Designing a nanobody against a BACON domain-containing protein

The target is a BACON domain-containing protein from Bacteroidota, or possibly one domain of it.

Target sequence: MWKYFMIILTAMCCVCCKEKNTLPLKISTRQIEVAKAGGEYNVTITGDKWWLLPYVMIDRKYIDEVKVSYEGEGNKKLPVKIEGEWFTLLQKDNETLYIKIAGNDTGKDRTLLILLQSYNYFPDVLVIQKGK

The binder is a nanobody (VHH) of 122 residues.

Starting sequence: QVQLVESGGGLVQAGGSLRLSCAASGSNDILFLMGWYRQAPGKQRELVAVIGNAGYTFYADSVEGRSTISSDNAKNTVYLQLSSLKPEDTAVYYCNAEYFSVTEIGKRLDYWGQGTQVTVSS

Every structure and binding outcome here comes from computation rather than experiment. Residues are numbered sequentially along each chain, not by an antibody scheme.

The target's site spans strands and loops. The strands contribute M57, Y62, L113, L115, L126 and the acidic D124, while the loops add residues including L53, P54, Y55, R60, Y119, N120 and F122.

In the starting binder, CDR1 lays I30 against target M57, R60 and Y62, and L33 against target F122. CDR2 covers target L53 to Y55 and reaches target Y119 and N120. CDR3 meets target R60, D124 and the strand leucines. Each round makes one or more substitutions in the parent, meaning the best design so far, and is judged against it.

1. Q: Should the variant with F58->L in CDR2 and F100->V in CDR3 be considered a downgrade from the parent?
A: Yes, a predicted downgrade. In the parent, binder F58 rests on target Y119 and N120, and binder F100 covers target M57, L113 and L115. The variant cannot be placed reliably, so its contacts are unknown. Smaller aliphatic side chains probably cover these surfaces less fully than rings do, but we cannot divide the blame between the substitutions.

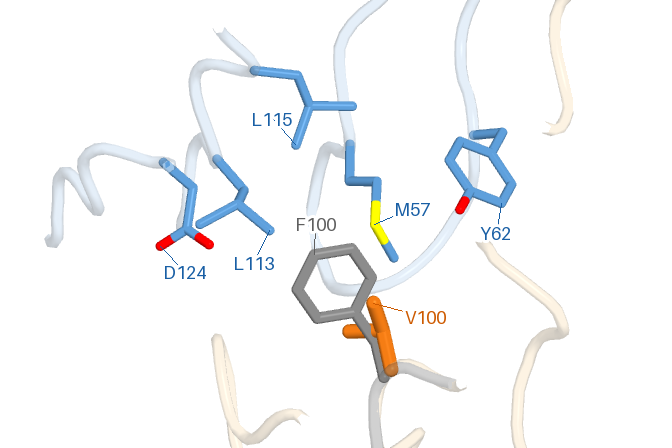
Binder F100->V is overlaid on the parent's pose near target M57, L113 and L115, with the old side chain gray, the new one orange and target residues blue. Only one of the repeated predictions is pictured each time, with dashes for its possible hydrogen bonds; the description keeps to bonds found in a majority of the models.

2. Q: Compared with the parent, does Y56->V in CDR2 improve binding?
A: No, predicted binding declines. The parent's tyrosine lies against target L53 and P54, and the valine variant has no dependable placement. Aromatic rings often stack well on proline, and a short, branched valine may be unable to span that distance.

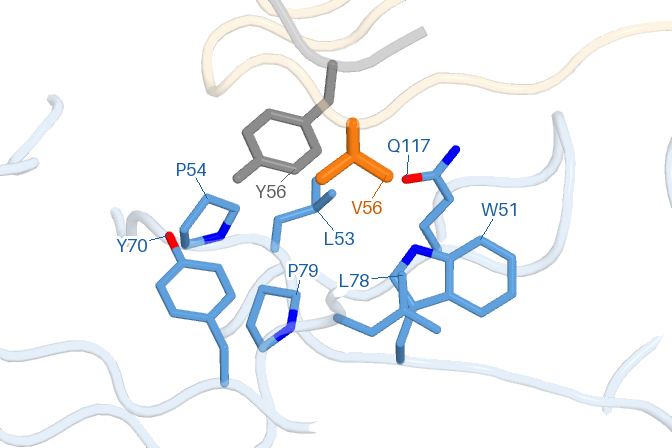
Binder Y56->V is shown with target W51, L53, P54 and Q117.

3. Q: Which word fits binding after F32->Y in CDR1 and S101->N in CDR3, stronger or weaker?
A: Weaker, by prediction. Binder F32 only grazes target Y55, Y62 and F122, and binder S101 just brushes target R60. The substitutions add a hydroxyl to the ring and exchange a small alcohol for an amide. With such light contacts before and an uncertain arrangement after, the contacts do not explain the loss.

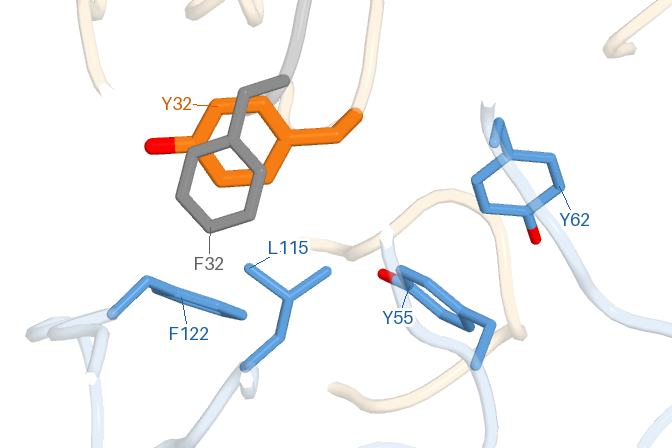
Binder F32->Y is shown among target Y55, Y62, L115 and F122.

4. Q: After E98->W in CDR3, does binding go down?
A: No, it is predicted to stay about level. Binder E98 has no consistent partner on the target in this parent, which may be why exchanging an acid for a large ring matters little. The variant's position is unresolved, so we cannot assign the tryptophan any contact. The parent is kept.

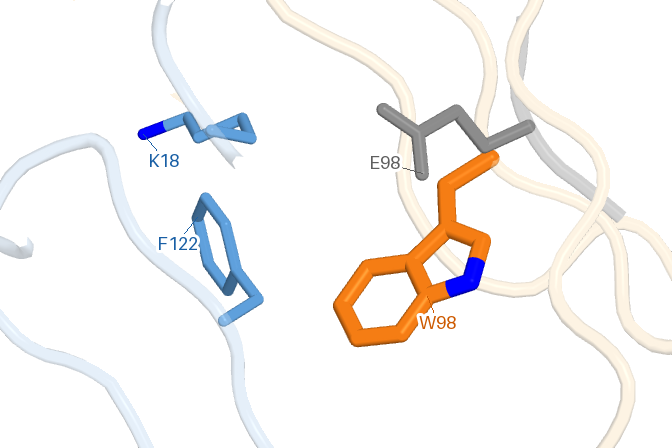
Binder E98->W is shown with target K18 and F122.

5. Q: Is the effect on affinity of L33->P in CDR1 with R108->Q in CDR3 positive, negative or null?
A: Negative, as computed. Binder L33 packs against target F122, while binder R108 hydrogen-bonds to that residue's backbone and forms a salt bridge with target D124. No trustworthy complex emerges for the variant. Glutamine lacks the charge for a salt bridge and proline may distort the backbone, so either could contribute.

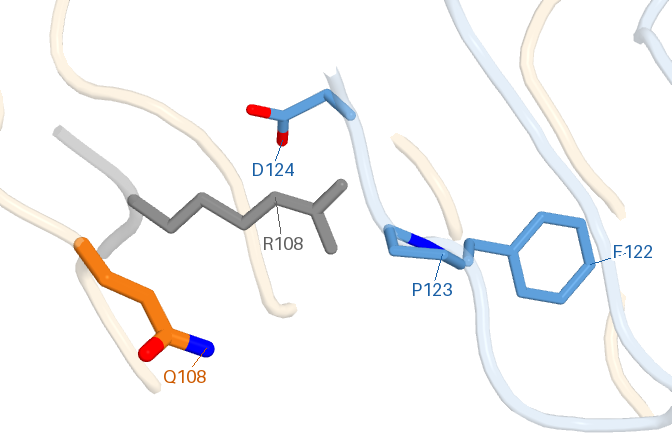
Binder R108->Q is overlaid on the parent's pose beside target F122, P123 and D124.

6. Q: With F58->S in CDR2 and I105->Q in CDR3, is the nanobody a weaker or stronger partner?
A: Weaker, the prediction suggests. Binder F58 leans on target Y119 and N120, and binder I105 on target R60 and L126. Both substitutions replace a hydrophobic side chain with a polar one, plausibly giving up packing, although how the variant sits is unclear.

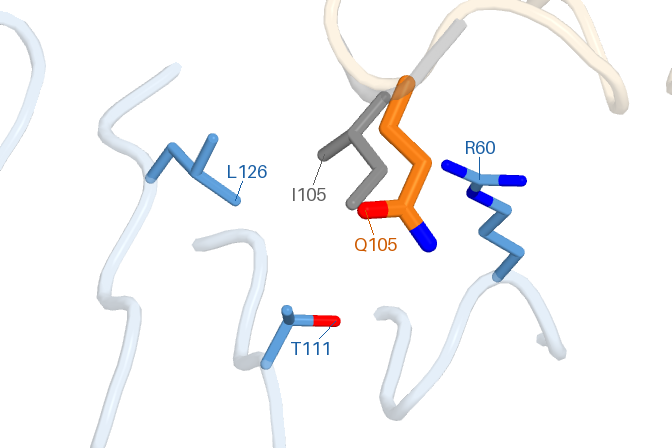
Binder I105->Q is overlaid on the parent's pose near target R60, T111 and L126.

7. Q: Do Y56->W and T57->H, neighbours in CDR2, amount to a downgrade?
A: Yes, a modelled downgrade. Binder Y56 contacts target L53 and P54, whereas binder T57 only skims target Q117. The variant yields no reliable geometry. With round 2, this hints that tyrosine fits position 56 better than a smaller or a larger residue, but the histidine could equally be responsible here.

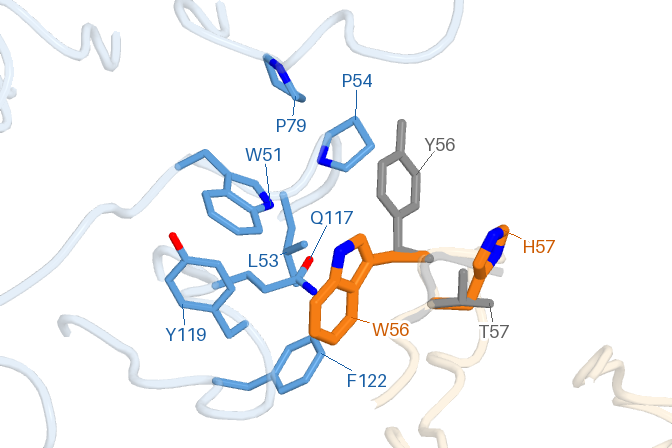
Binder Y56->W and T57->H are overlaid on the parent's pose near target L53, P54 and Q117.

8. Q: Do N53->P and F58->Y, both in CDR2, improve binding over the parent?
A: Yes, predicted binding improves greatly. Binder N53 packs against target Y62, and the proline replacing it reaches target Y55 as well. Binder Y58 keeps the phenylalanine's partners, target Y119 and N120. Proline offers a nonpolar ring that suits tyrosine faces and may steady the loop, while Y58 preserves aromatic packing and adds a polar tip. Neither substitution is tested alone, so the credit belongs to the pair. Both are carried forward in the new parent.

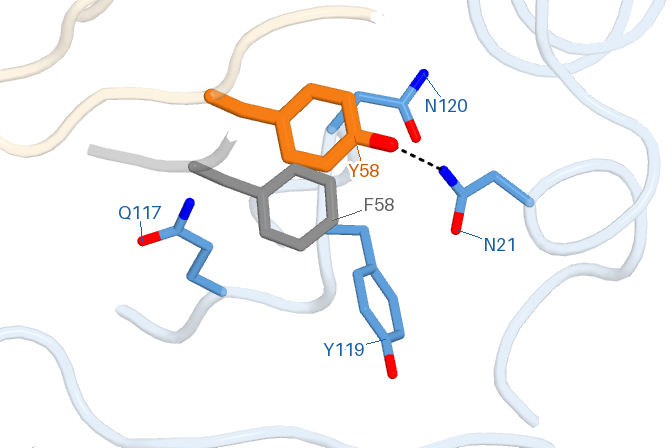
Binder F58->Y is shown with target Q117, Y119 and N120.

9. Q: Is binding stronger or weaker with L33->F in CDR1 and K107->Y in CDR3?
A: Much weaker, by prediction. Binder residue 33 still meets target F122, and residue 107 has no lasting contact as either lysine or tyrosine. The nanobody shifts, however. Binder Y56 gains packing with target Y55 and a hydrogen bond to target Q117, and binder Y58 trades target N120 for Q117. Binder A54 leaves target Y55, and binder F100 leaves target D124. New contacts can therefore accompany a poorer design.

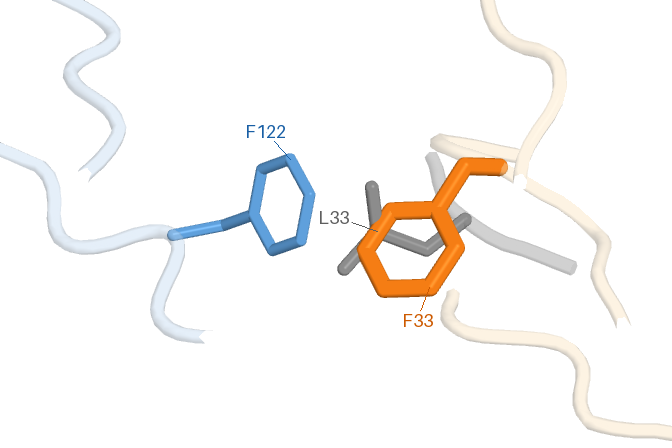
Binder L33->F is shown beside target F122.

10. Q: Does binding go down after L33->F alone?
A: Yes, computed binding goes down. The phenylalanine packs against target F122 as leucine does, but the binder again moves, suggesting that the ring is too bulky for the original fit. The loss is smaller than in round 9, so K107->Y probably adds a cost there, though it has no direct contact to explain why.

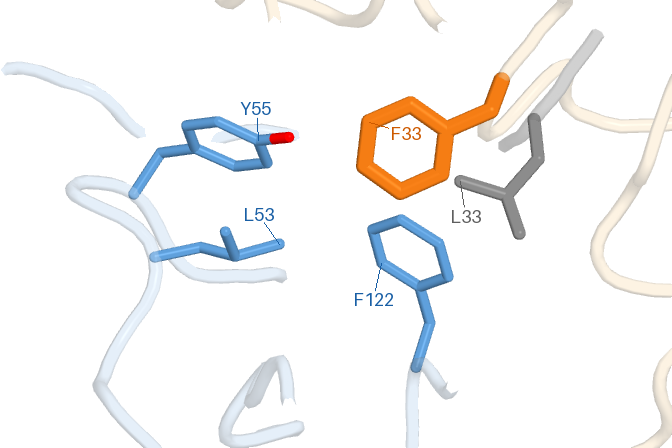
Binder L33->F is shown with target L53, Y55 and F122.

11. Q: Is the effect on affinity of G52->M with P53->R in CDR2 positive, negative or null?
A: Strongly negative, as modelled. Binder G52 has no steady contact, whereas methionine reaches target L53 and Y62. Arginine at binder position 53 keeps target Y62 but gives up target Y55. As the nanobody repositions, its I30 loses target Y62 and its F32 loses target F122. Crowding by methionine and removal of the proline ring are both plausible causes.

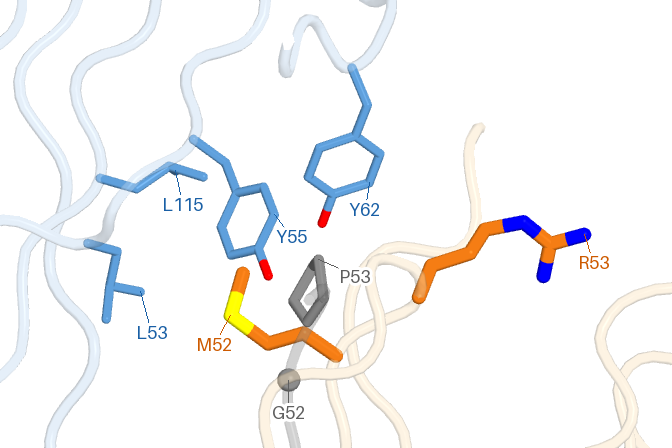
Binder G52->M and P53->R are shown among target L53, Y55, Y62 and L115.

12. Q: Do F32->N in CDR1 and Y58->H in CDR2 make a weaker or stronger partner?
A: Weaker, it appears from the prediction. In this parent, binder F32 nestles against target L53, L115 and F122. Asparagine exchanges that packing for a hydrogen bond to target Y62. Histidine at binder position 58 retains target Y119 and N120, but the pose changes and binder F100 parts from target D124. The hydrogen bond may not repay the lost hydrophobic contact, although histidine could also contribute.

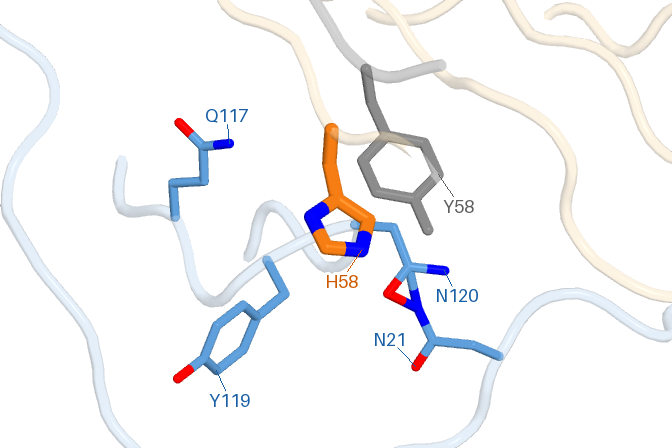
Binder Y58->H is shown with target Q117, Y119 and N120.

13. Q: Should R108->Q in CDR3, on its own, be considered a downgrade?
A: Yes, a large predicted downgrade. Glutamine still hydrogen-bonds to target D124, but the salt bridge and the bond to the backbone of target F122 are gone. The binder shifts, losing the backbone hydrogen bond from its L31 to target Y62, along with the packing of its F32 on target F122 and its framework L47 on target N120. Binder Y56 picks up target Y55 and Q117, and binder Y58 picks up target W51, without making up the difference. Arginine's charge and reach seem to anchor the wider interface, despite the like charge of target R30 nearby.

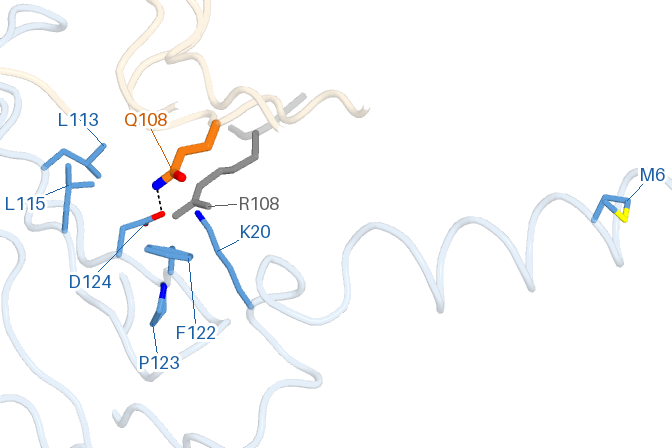
Binder R108->Q is shown with target F122, P123, D124 and surrounding residues.

14. Q: After A54->F in CDR2, does binding go down?
A: No, predicted binding goes up instead, and by a wide margin. Alanine touches only target Y55, while phenylalanine keeps that contact and extends to target Y62, I63 and D64. The pose adjusts, and binder F32 now meets target Y62 too. The ring probably covers a largely nonpolar surface beyond the reach of a methyl group. This substitution is made alone, so it earns the credit, and the variant becomes the parent.

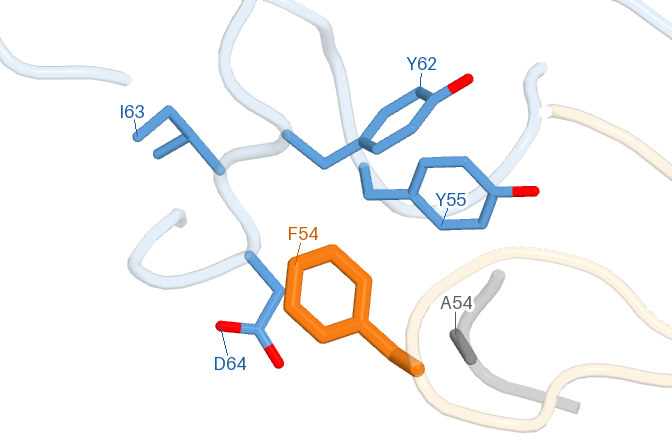
Binder A54->F is shown with target Y55, Y62, I63 and D64.

15. Q: Which word fits binding after Y56->R and Y58->M in CDR2, stronger or weaker?
A: Weaker, and the predicted drop is large. Arginine at binder position 56 keeps the tyrosine's partners, target P54 and Y55. Binder Y58 rests on target Y119, but its replacement meets target F122 instead, and in the shifted complex binder V50 loses target F122. Flexible chains may be poor stand-ins for flat rings on these loops, though the two effects cannot be separated. The parent is kept.

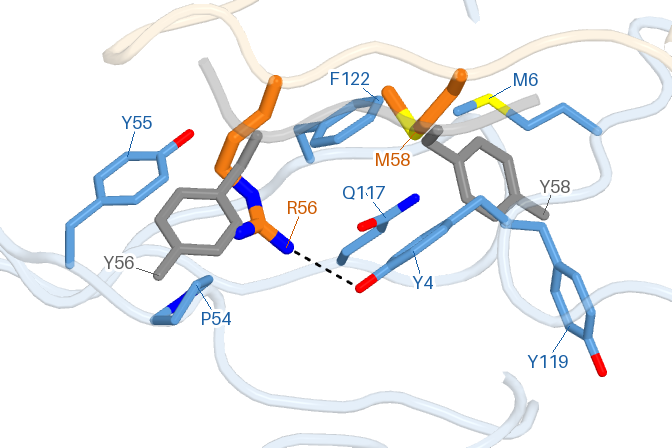
Binder Y56->R and Y58->M are shown with target P54, Y55, Y119 and F122.

The best design overall comes from round 14. It carries N53->P, A54->F and F58->Y, all in CDR2, and is predicted to bind far better than the start, with a confidently modelled interface.

Final sequence: QVQLVESGGGLVQAGGSLRLSCAASGSNDILFLMGWYRQAPGKQRELVAVIGPFGYTYYADSVEGRSTISSDNAKNTVYLQLSSLKPEDTAVYYCNAEYFSVTEIGKRLDYWGQGTQVTVSS

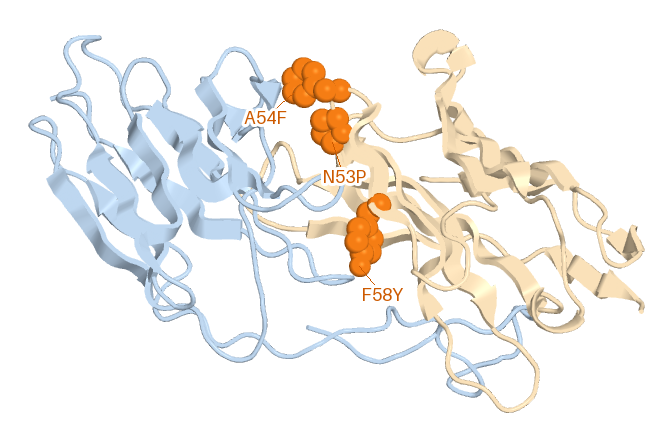
The final complex shows the target in pale blue and the binder in pale orange, with the substituted side chains P53, F54 and Y58 as orange spheres.

What, then, does this target want from a binder? Around target Y55 and Y62, the predictions favor nonpolar rings: phenylalanine at binder position 54, which has the clearest evidence, and proline at 53, whose gain is shared with tyrosine at 58. They favor keeping binder Y56 against target P54 and Y55, and binder Y58 against target Y119.

Elsewhere, they favor arginine at binder position 108 for target D124 and the F122 backbone, and leucine at binder position 33 against target F122. Binder I30, F32, V50, F100 and I105 supply further hydrophobic packing, while binder L31 and V102 make backbone hydrogen bonds to target Y62 and R60, respectively. In the final model, target K20 also forms salt bridges with binder E98 and D110, hydrogen-bonds to binder N96 and lies against binder Y37 and W112, although no round tests these contacts in that design.

The predictions argue most directly against glutamine at binder position 108, phenylalanine at 33 and valine at 56. Less certainly, because the substitutions come in pairs, they discourage adding bulk at 52 and replacing the rings at 32, 53, 58 and 100 with smaller, more flexible or much more polar side chains.